The starting design is a 64-residue minibinder whose two helices lie against a largely helical patch of its target, a polymerase beta nucleotidyltransferase domain-containing protein from Actinomycetota.

Target sequence, possibly a single domain: MTGVEPDLDPVFAAHDVAVAYLFGSRADGTARPDSDHDVAVLFAGAPSPVATELLAGDLAALLGTGVDVVDLARAGLELRGRVAESGRLLYSADEVARVRFEVDARMRWIEFRPVLEETTRSFLARVAREGLR

Starting binder: MEEAIEELEWLISEAFEMGKDLLRLFERIEESGDPDPDLVEFAEEAIERYLKLMERIEEARRRN

Modelled complex:
Amino acid sequence: MTGVEPDLDPVFAAHDVAVAYLFGSRADGTARPDSDHDVAVLFAGAPSPVATELLAGDLAALLGTGVDVVDLARAGLELRGRVAESGRLLYSADEVARVRFEVDARMRWIEFRPVLEETTRSFLARVAREGLR
Amino acid sequence: MEEAIEELEWLISEAFEMGKDLLRLFERIEESGDPDPDLVEFAEEAIERYLKLMERIEEARRRN
Repeated sequence: MTGVEPDLDPVFAAHDVAVAYLFGSRADGTARPDSDHDVAVLFAGAPSPVATELLAGDLAALLGTGVDVVDLARAGLELRGRVAESGRLLYSADEVARVRFEVDARMRWIEFRPVLEETTRSFLARVAREGLR
Repeated sequence: MEEAIEELEWLISEAFEMGKDLLRLFERIEESGDPDPDLVEFAEEAIERYLKLMERIEEARRRN
């Protein structure tokens, strides 16, 4: 068995994926050899209800591990932000979609941060004590 | 205190990366001869949100 990673591009293309990222432990280098692959995707069109399951199966067959696929259009704030921040790009067939996603996800994730929210809370606390001026 | 400073340093780094992302977005729009109106609107709104974000980060820096 060689150590060469298989080419995943044909699988992403066959599943009408616009952009795909690796995230989780394999993206940050902490994974064990038998760890699952965590893959986040943006589909180019309107995916079927089972699209992530079908894609996960095809990826798993090539990778030899379990694969979890998350549709970024349906993901929550934190996952979208972490993928934009530190996900490893696996595939892109639509660079506009990629940049649009990364800008939006990163911005929303930054805006959610507690230190910024603390500043807003401090402002509102002052208004409650002193009123608007 | 040290955690808030580390968080702010992270936020500044991410804001720098956001600025680069926005430049790439505007480059894509400029290269298009007939850009999608929804993409142009997104880019204009993203700049406004980015500037407001930078103000919030600066305010947080002054507190810490």

The binder's Met18, Leu22 and Phe42 gather around target Val103, with salt bridges nearby. All structures and binding effects here come from computation rather than experiment. Each step makes replacements in the template, meaning the best binder so far.

Step 1 changes glutamate 7 to methionine and leucine 53 to isoleucine. Glu7 pairs with target Arg113 and touches Val115, while Leu53 rests on target Ile110. Predicted affinity increases, and both replacements enter the template. Met7 lies along target Arg113, Pro114 and Glu117, and Ile53 meets target Ile110 and Glu111, although contact with target Leu116 disappears. The new packing may outweigh the lost salt bridge, but neither replacement can be credited alone.

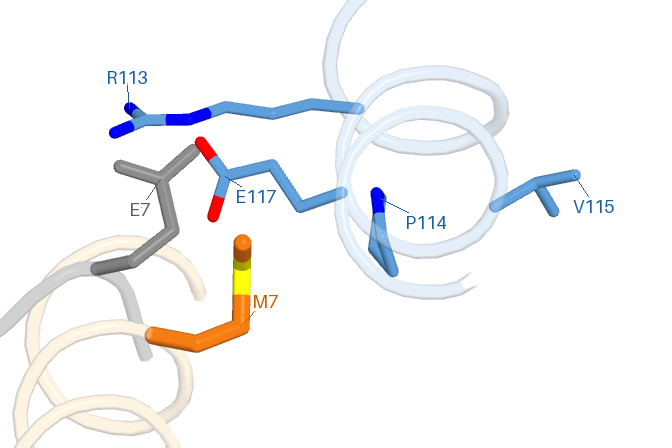
Glutamate 7 to methionine, with the old side chain gray, the new one orange, and target Arg113, Pro114, Val115 and Glu117 blue. These views use one predicted model apiece and draw its polar contacts as dashes; the text goes by what most predictions agree on, which may be fewer bonds.

Step 2 combines phenylalanine 42 to lysine, alanine 46 to valine and arginine 49 to proline. Phe42 covers target Arg100, Val103 and Asp104; the other two touch target Met107, and Arg49 also pairs with target Glu111. The predicted effect is strongly negative. No reliable bound arrangement emerges. Proline may disrupt the second helix and lysine may spoil the packing, but their effects cannot be separated.

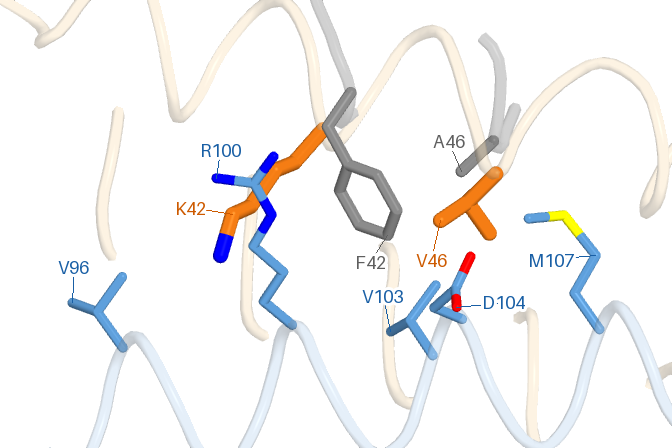
Phenylalanine 42 to lysine and alanine 46 to valine, overlaid on the template's pose beside target Val96, Arg100, Val103, Asp104 and Met107.

Step 3 changes arginine 28 to valine. Arg28 forms a salt bridge with target Glu95 but also sits near target Arg98. Predicted affinity increases greatly, making this the template. Val28 settles against target Val96, so the gain plausibly comes from exchanging charge repulsion for a nonpolar contact.

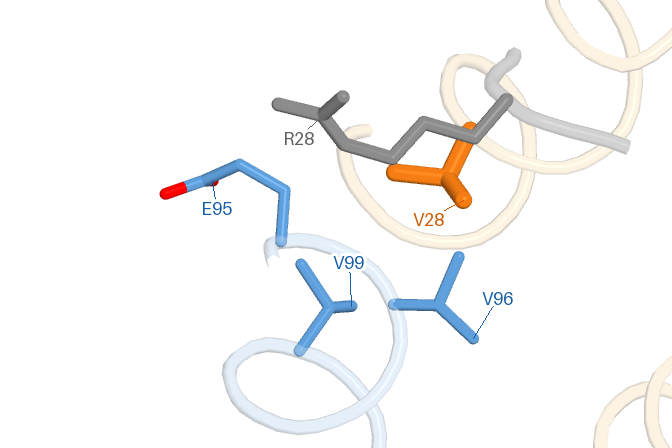
Arginine 28 to valine, with target Glu95, Val96 and Val99.

Step 4 takes leucine 22 to isoleucine, phenylalanine 42 to leucine and tyrosine 50 to histidine. Leu22 grazes target Val103, Tyr50 grazes target Met107, and Phe42 lies over target Arg100, Val103 and Asp104. The set is predicted to be deleterious and is dropped. Leu42 keeps the same partners, but Ile22 and His50 make no lasting contact, and binder Met18 shifts from target Val103 and Arg106 toward Ile110. The central packing may have loosened.

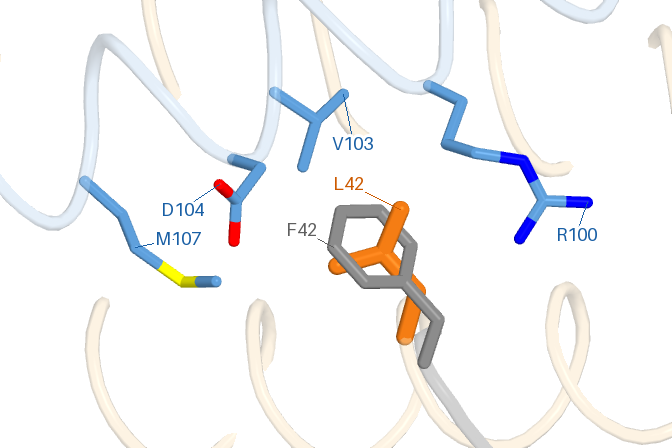
Phenylalanine 42 to leucine, with target Arg100, Val103, Asp104 and Met107.

Step 5 pairs leucine 39 to glutamate with phenylalanine 42 to tryptophan. Leu39 touches target Val96, beside Phe42's patch around target Val103. Predicted affinity decreases sharply, so the template stands. Trp42 retains the old ring's partners, Glu39 only brushes target Val96 and Arg100, and binder Met18 loses target Val103. A charge beside valine, an oversized ring, or both could be responsible.

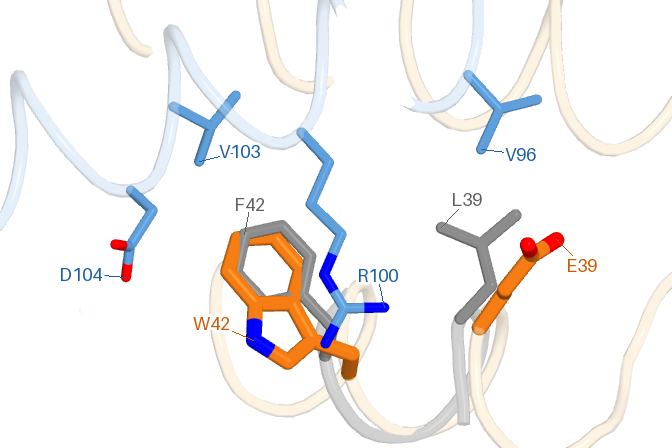
Leucine 39 to glutamate and phenylalanine 42 to tryptophan, with target Val96, Arg100, Val103 and Asp104.

Step 6 changes glutamate 17 to glutamine, where the binder leans on target Arg106. This is predicted to be neutral and is not kept. Gln17 makes the same contact, suggesting that the negative charge contributes little.

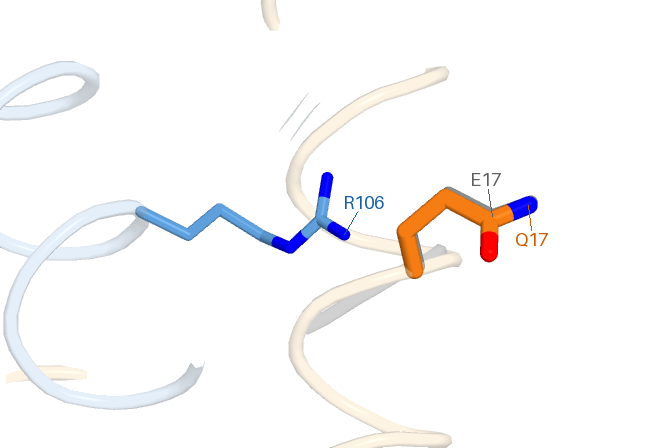
Glutamate 17 to glutamine, with target Arg106.

Step 7 changes methionine 18 to arginine. Met18 nestles among target Val103, Arg106 and Met107. The replacement is predicted to be highly deleterious and is discarded. The binder can no longer be placed with confidence, probably because a positive charge suits neither the nonpolar surface nor the target's nearby arginine.

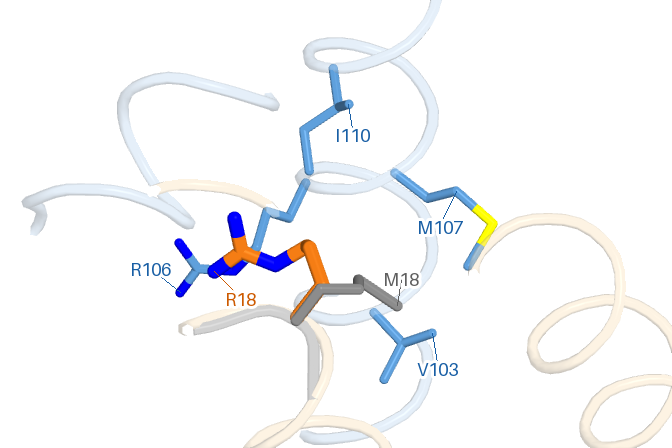
Methionine 18 to arginine, overlaid on the template's pose beside target Val103, Arg106, Met107 and Ile110.

Step 8 tries phenylalanine 42 to leucine alone, over target Arg100, Val103 and Asp104. The predicted effect is negative, and Phe42 stays. Leucine reaches the same residues, but binder Met18 loses target Val103 and Arg106, as in step 4. A new salt bridge from binder Asp36 to target Arg100 does not compensate. The phenyl ring seems to have a shape that helps seat both helices.

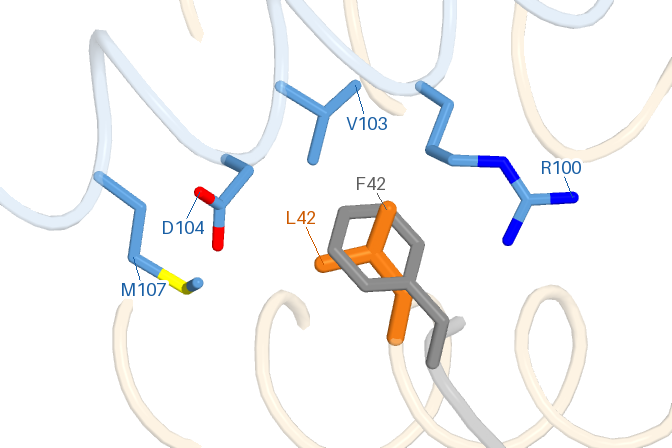
Phenylalanine 42 to leucine, beside target Arg100, Val103, Asp104 and Met107.

Step 9 changes leucine 25 to glutamine. Leu25 contacts target Val99 and Val103. Predicted affinity decreases steeply, and the template is unchanged. The variant has no dependable binding position; likely the two valines offer a polar amide nothing in return for the water it must shed.

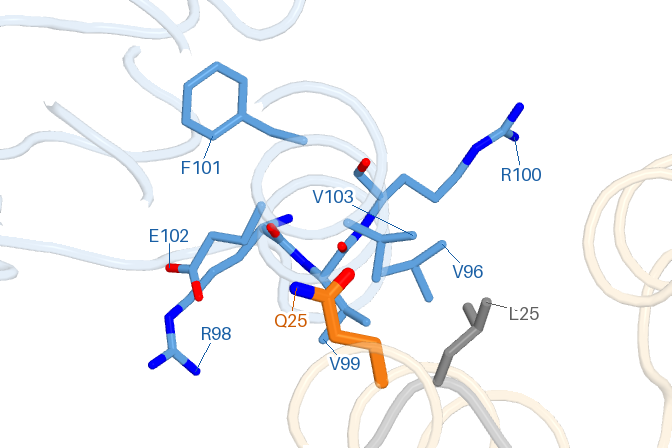
Leucine 25 to glutamine, overlaid on the template's pose near target Val96, Val99, Arg100 and Val103.

Step 10 changes arginine 49 to leucine. Arg49 lies on target Met107 and pairs with Glu111, close to the target's Arg108. The predicted effect is strongly negative, so arginine remains. Leu49 touches target Met107 and Glu111 without a salt bridge, and binder Met18 loses target Val103. The lost charge pair or an awkward fit of leucine could contribute, though the contacts do not settle the cause.

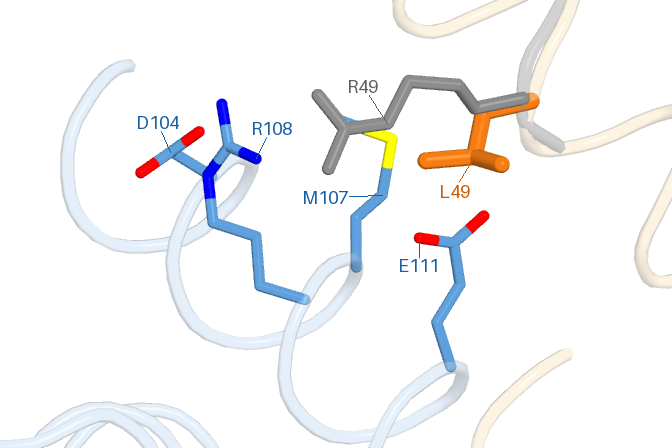
Arginine 49 to leucine, with target Asp104, Met107, Arg108 and Glu111.

Step 11 changes arginine 24 to tryptophan. Arg24 pairs with target Glu102 while sitting near target Arg98. This is predicted to be beneficial and joins the template. Trp24 spreads over target Glu95, Val96 and Val99. Binder Asp21 and Leu22 gain packing on target Val103, although Asp21 loses its salt bridge to target Arg106 and binder Val28 leaves target Val96. Covering the valines while removing a repulsion probably explains the gain.

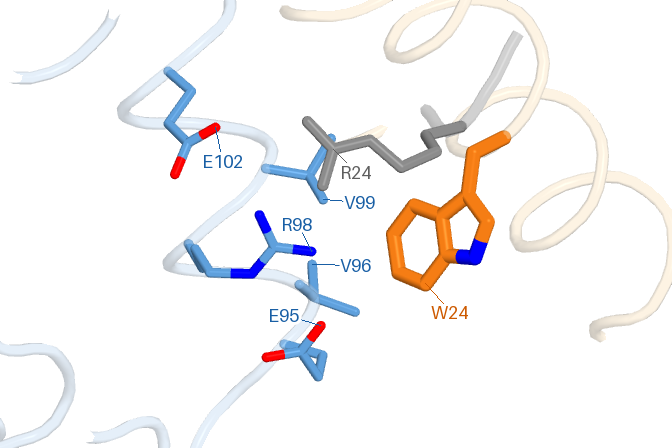
Arginine 24 to tryptophan, with target Glu95, Val96, Arg98, Val99 and Glu102.

Step 12 changes glutamate 31 to arginine, at a position with no persistent target contact. Predicted affinity is essentially unchanged, and the template stays. Arg31 also finds no partner, which presumably makes the charge reversal unimportant.

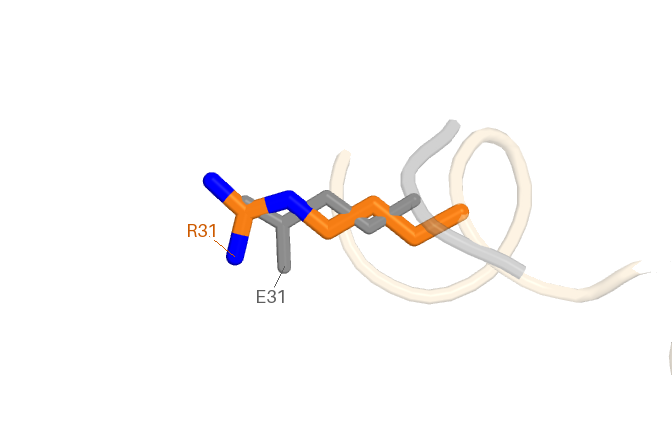
Glutamate 31 to arginine, with no target residue near enough to show.

Step 13 changes methionine 18 to leucine. Met18 now touches target Val103 and Met107. The predicted effect is neutral, so methionine is retained. Leu18 holds both contacts and adds target Arg106. Together with step 7, this suggests that nonpolar character matters more here than exact shape.

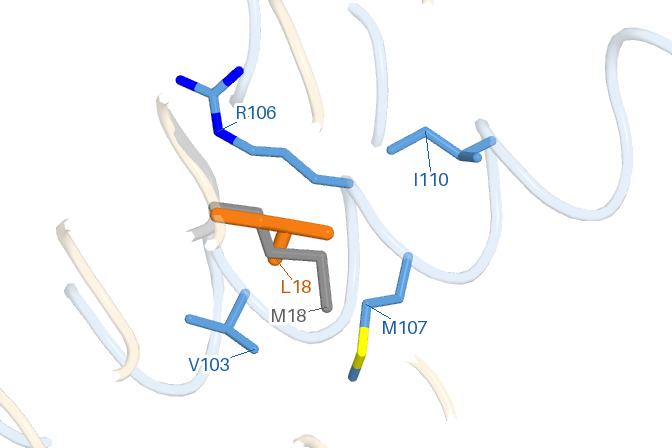
Methionine 18 to leucine, with target Val103, Arg106, Met107 and Ile110.

Step 14 combines aspartate 38 to proline with arginine 49 to leucine. Asp38 skims target Arg100, and Arg49 engages target Met107 and Glu111. The pair is predicted to be severely deleterious and is set aside. No trustworthy complex results. Leu49 was already costly alone, so any added helix strain from proline is uncertain.

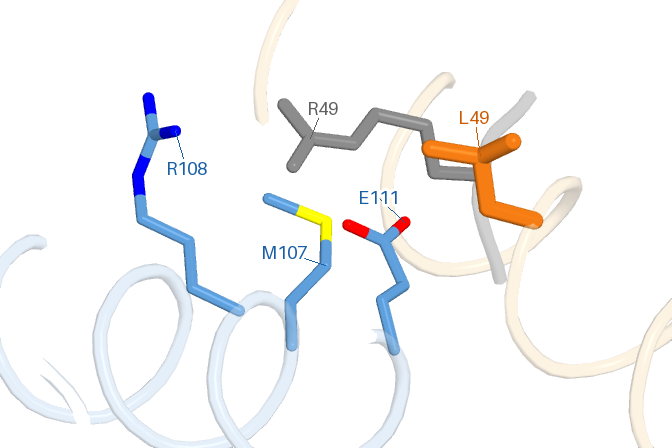
Arginine 49 to leucine, overlaid on the template's pose beside target Met107, Arg108 and Glu111.

Step 15 takes leucine 11 to methionine, leucine 22 to isoleucine and glutamate 31 to arginine. Leu11 touches target Ile110, Leu22 touches target Val103, and Glu31 has no regular partner. The predicted effect is positive, and all three carry forward. Met11 adds target Pro114, Ile22 keeps its contact, and Arg31 remains free. Binder Ile53 gains target Met107 and Glu111 as binder Ala46 loses Met107. Methionine's longer reach is a plausible contributor, though no variant isolates it.

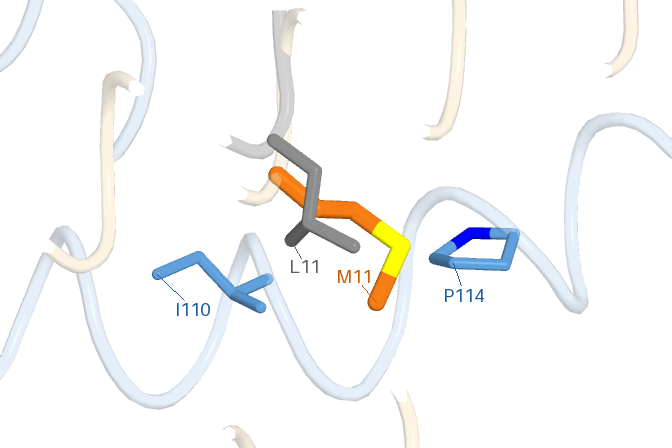
Leucine 11 to methionine, with target Ile110 and Pro114.

Step 16 changes arginine 49 to valine. Arg49 still contacts target Met107 and Glu111, near Arg108. The replacement is predicted to be neutral and is not adopted. Val49 touches only target Met107, so the salt bridge appears dispensable here. Leucine's earlier penalty may therefore reflect its shape or the different template.

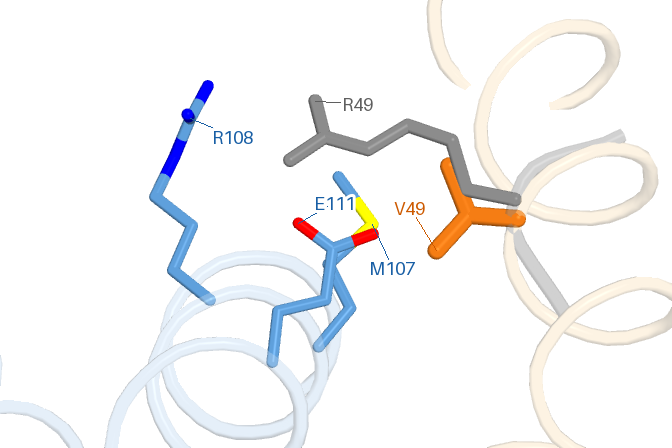
Arginine 49 to valine, with target Met107, Arg108 and Glu111.

The best design overall comes from step 15, with a confidently modelled interface and much better predicted binding than the start. It carries Met7, Met11, Ile22, Trp24, Val28, Arg31 and Ile53.

Final binder: MEEAIEMLEWMISEAFEMGKDILWLFEVIERSGDPDPDLVEFAEEAIERYLKIMERIEEARRRN

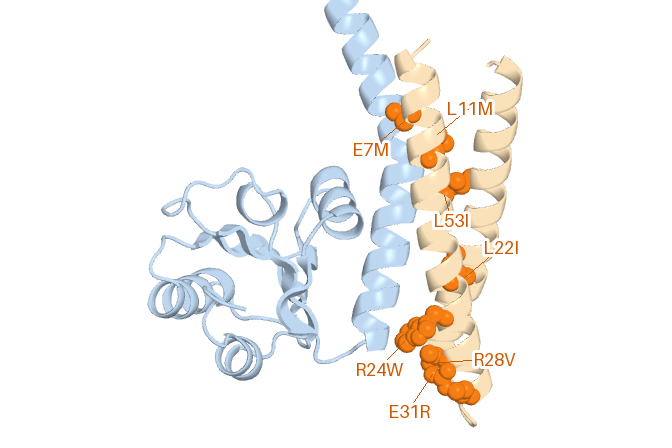
The final complex, with the target pale blue, the binder pale orange, and side chains that differ from the start as orange spheres.

The predictions favor a binder that covers the target's nonpolar strip of Val96, Val99, Val103, Met107, Ile110 and Pro114. At the center, that means methionine or leucine at binder position 18, leucine at 25 and phenylalanine at 42, with aliphatic residues at 22 and 39. Near target Arg98, binder Trp24 and Val28 are preferred to arginines, even salt-bridged ones. At the other end, binder Met7, Met11 and Ile53 are favored within their combinations, while the untested Trp10 and Glu14 supply polar links to target Glu85 and Arg106. Binder position 49 accepts arginine or valine, and charge matters little at 17 and 31. The predictions argue against arginine at 18, glutamine at 25 and leucine at 42 or 49. Less certainly, since they appear only in combinations, they also disfavor glutamate at 39, lysine or tryptophan at 42, and proline in the second helix.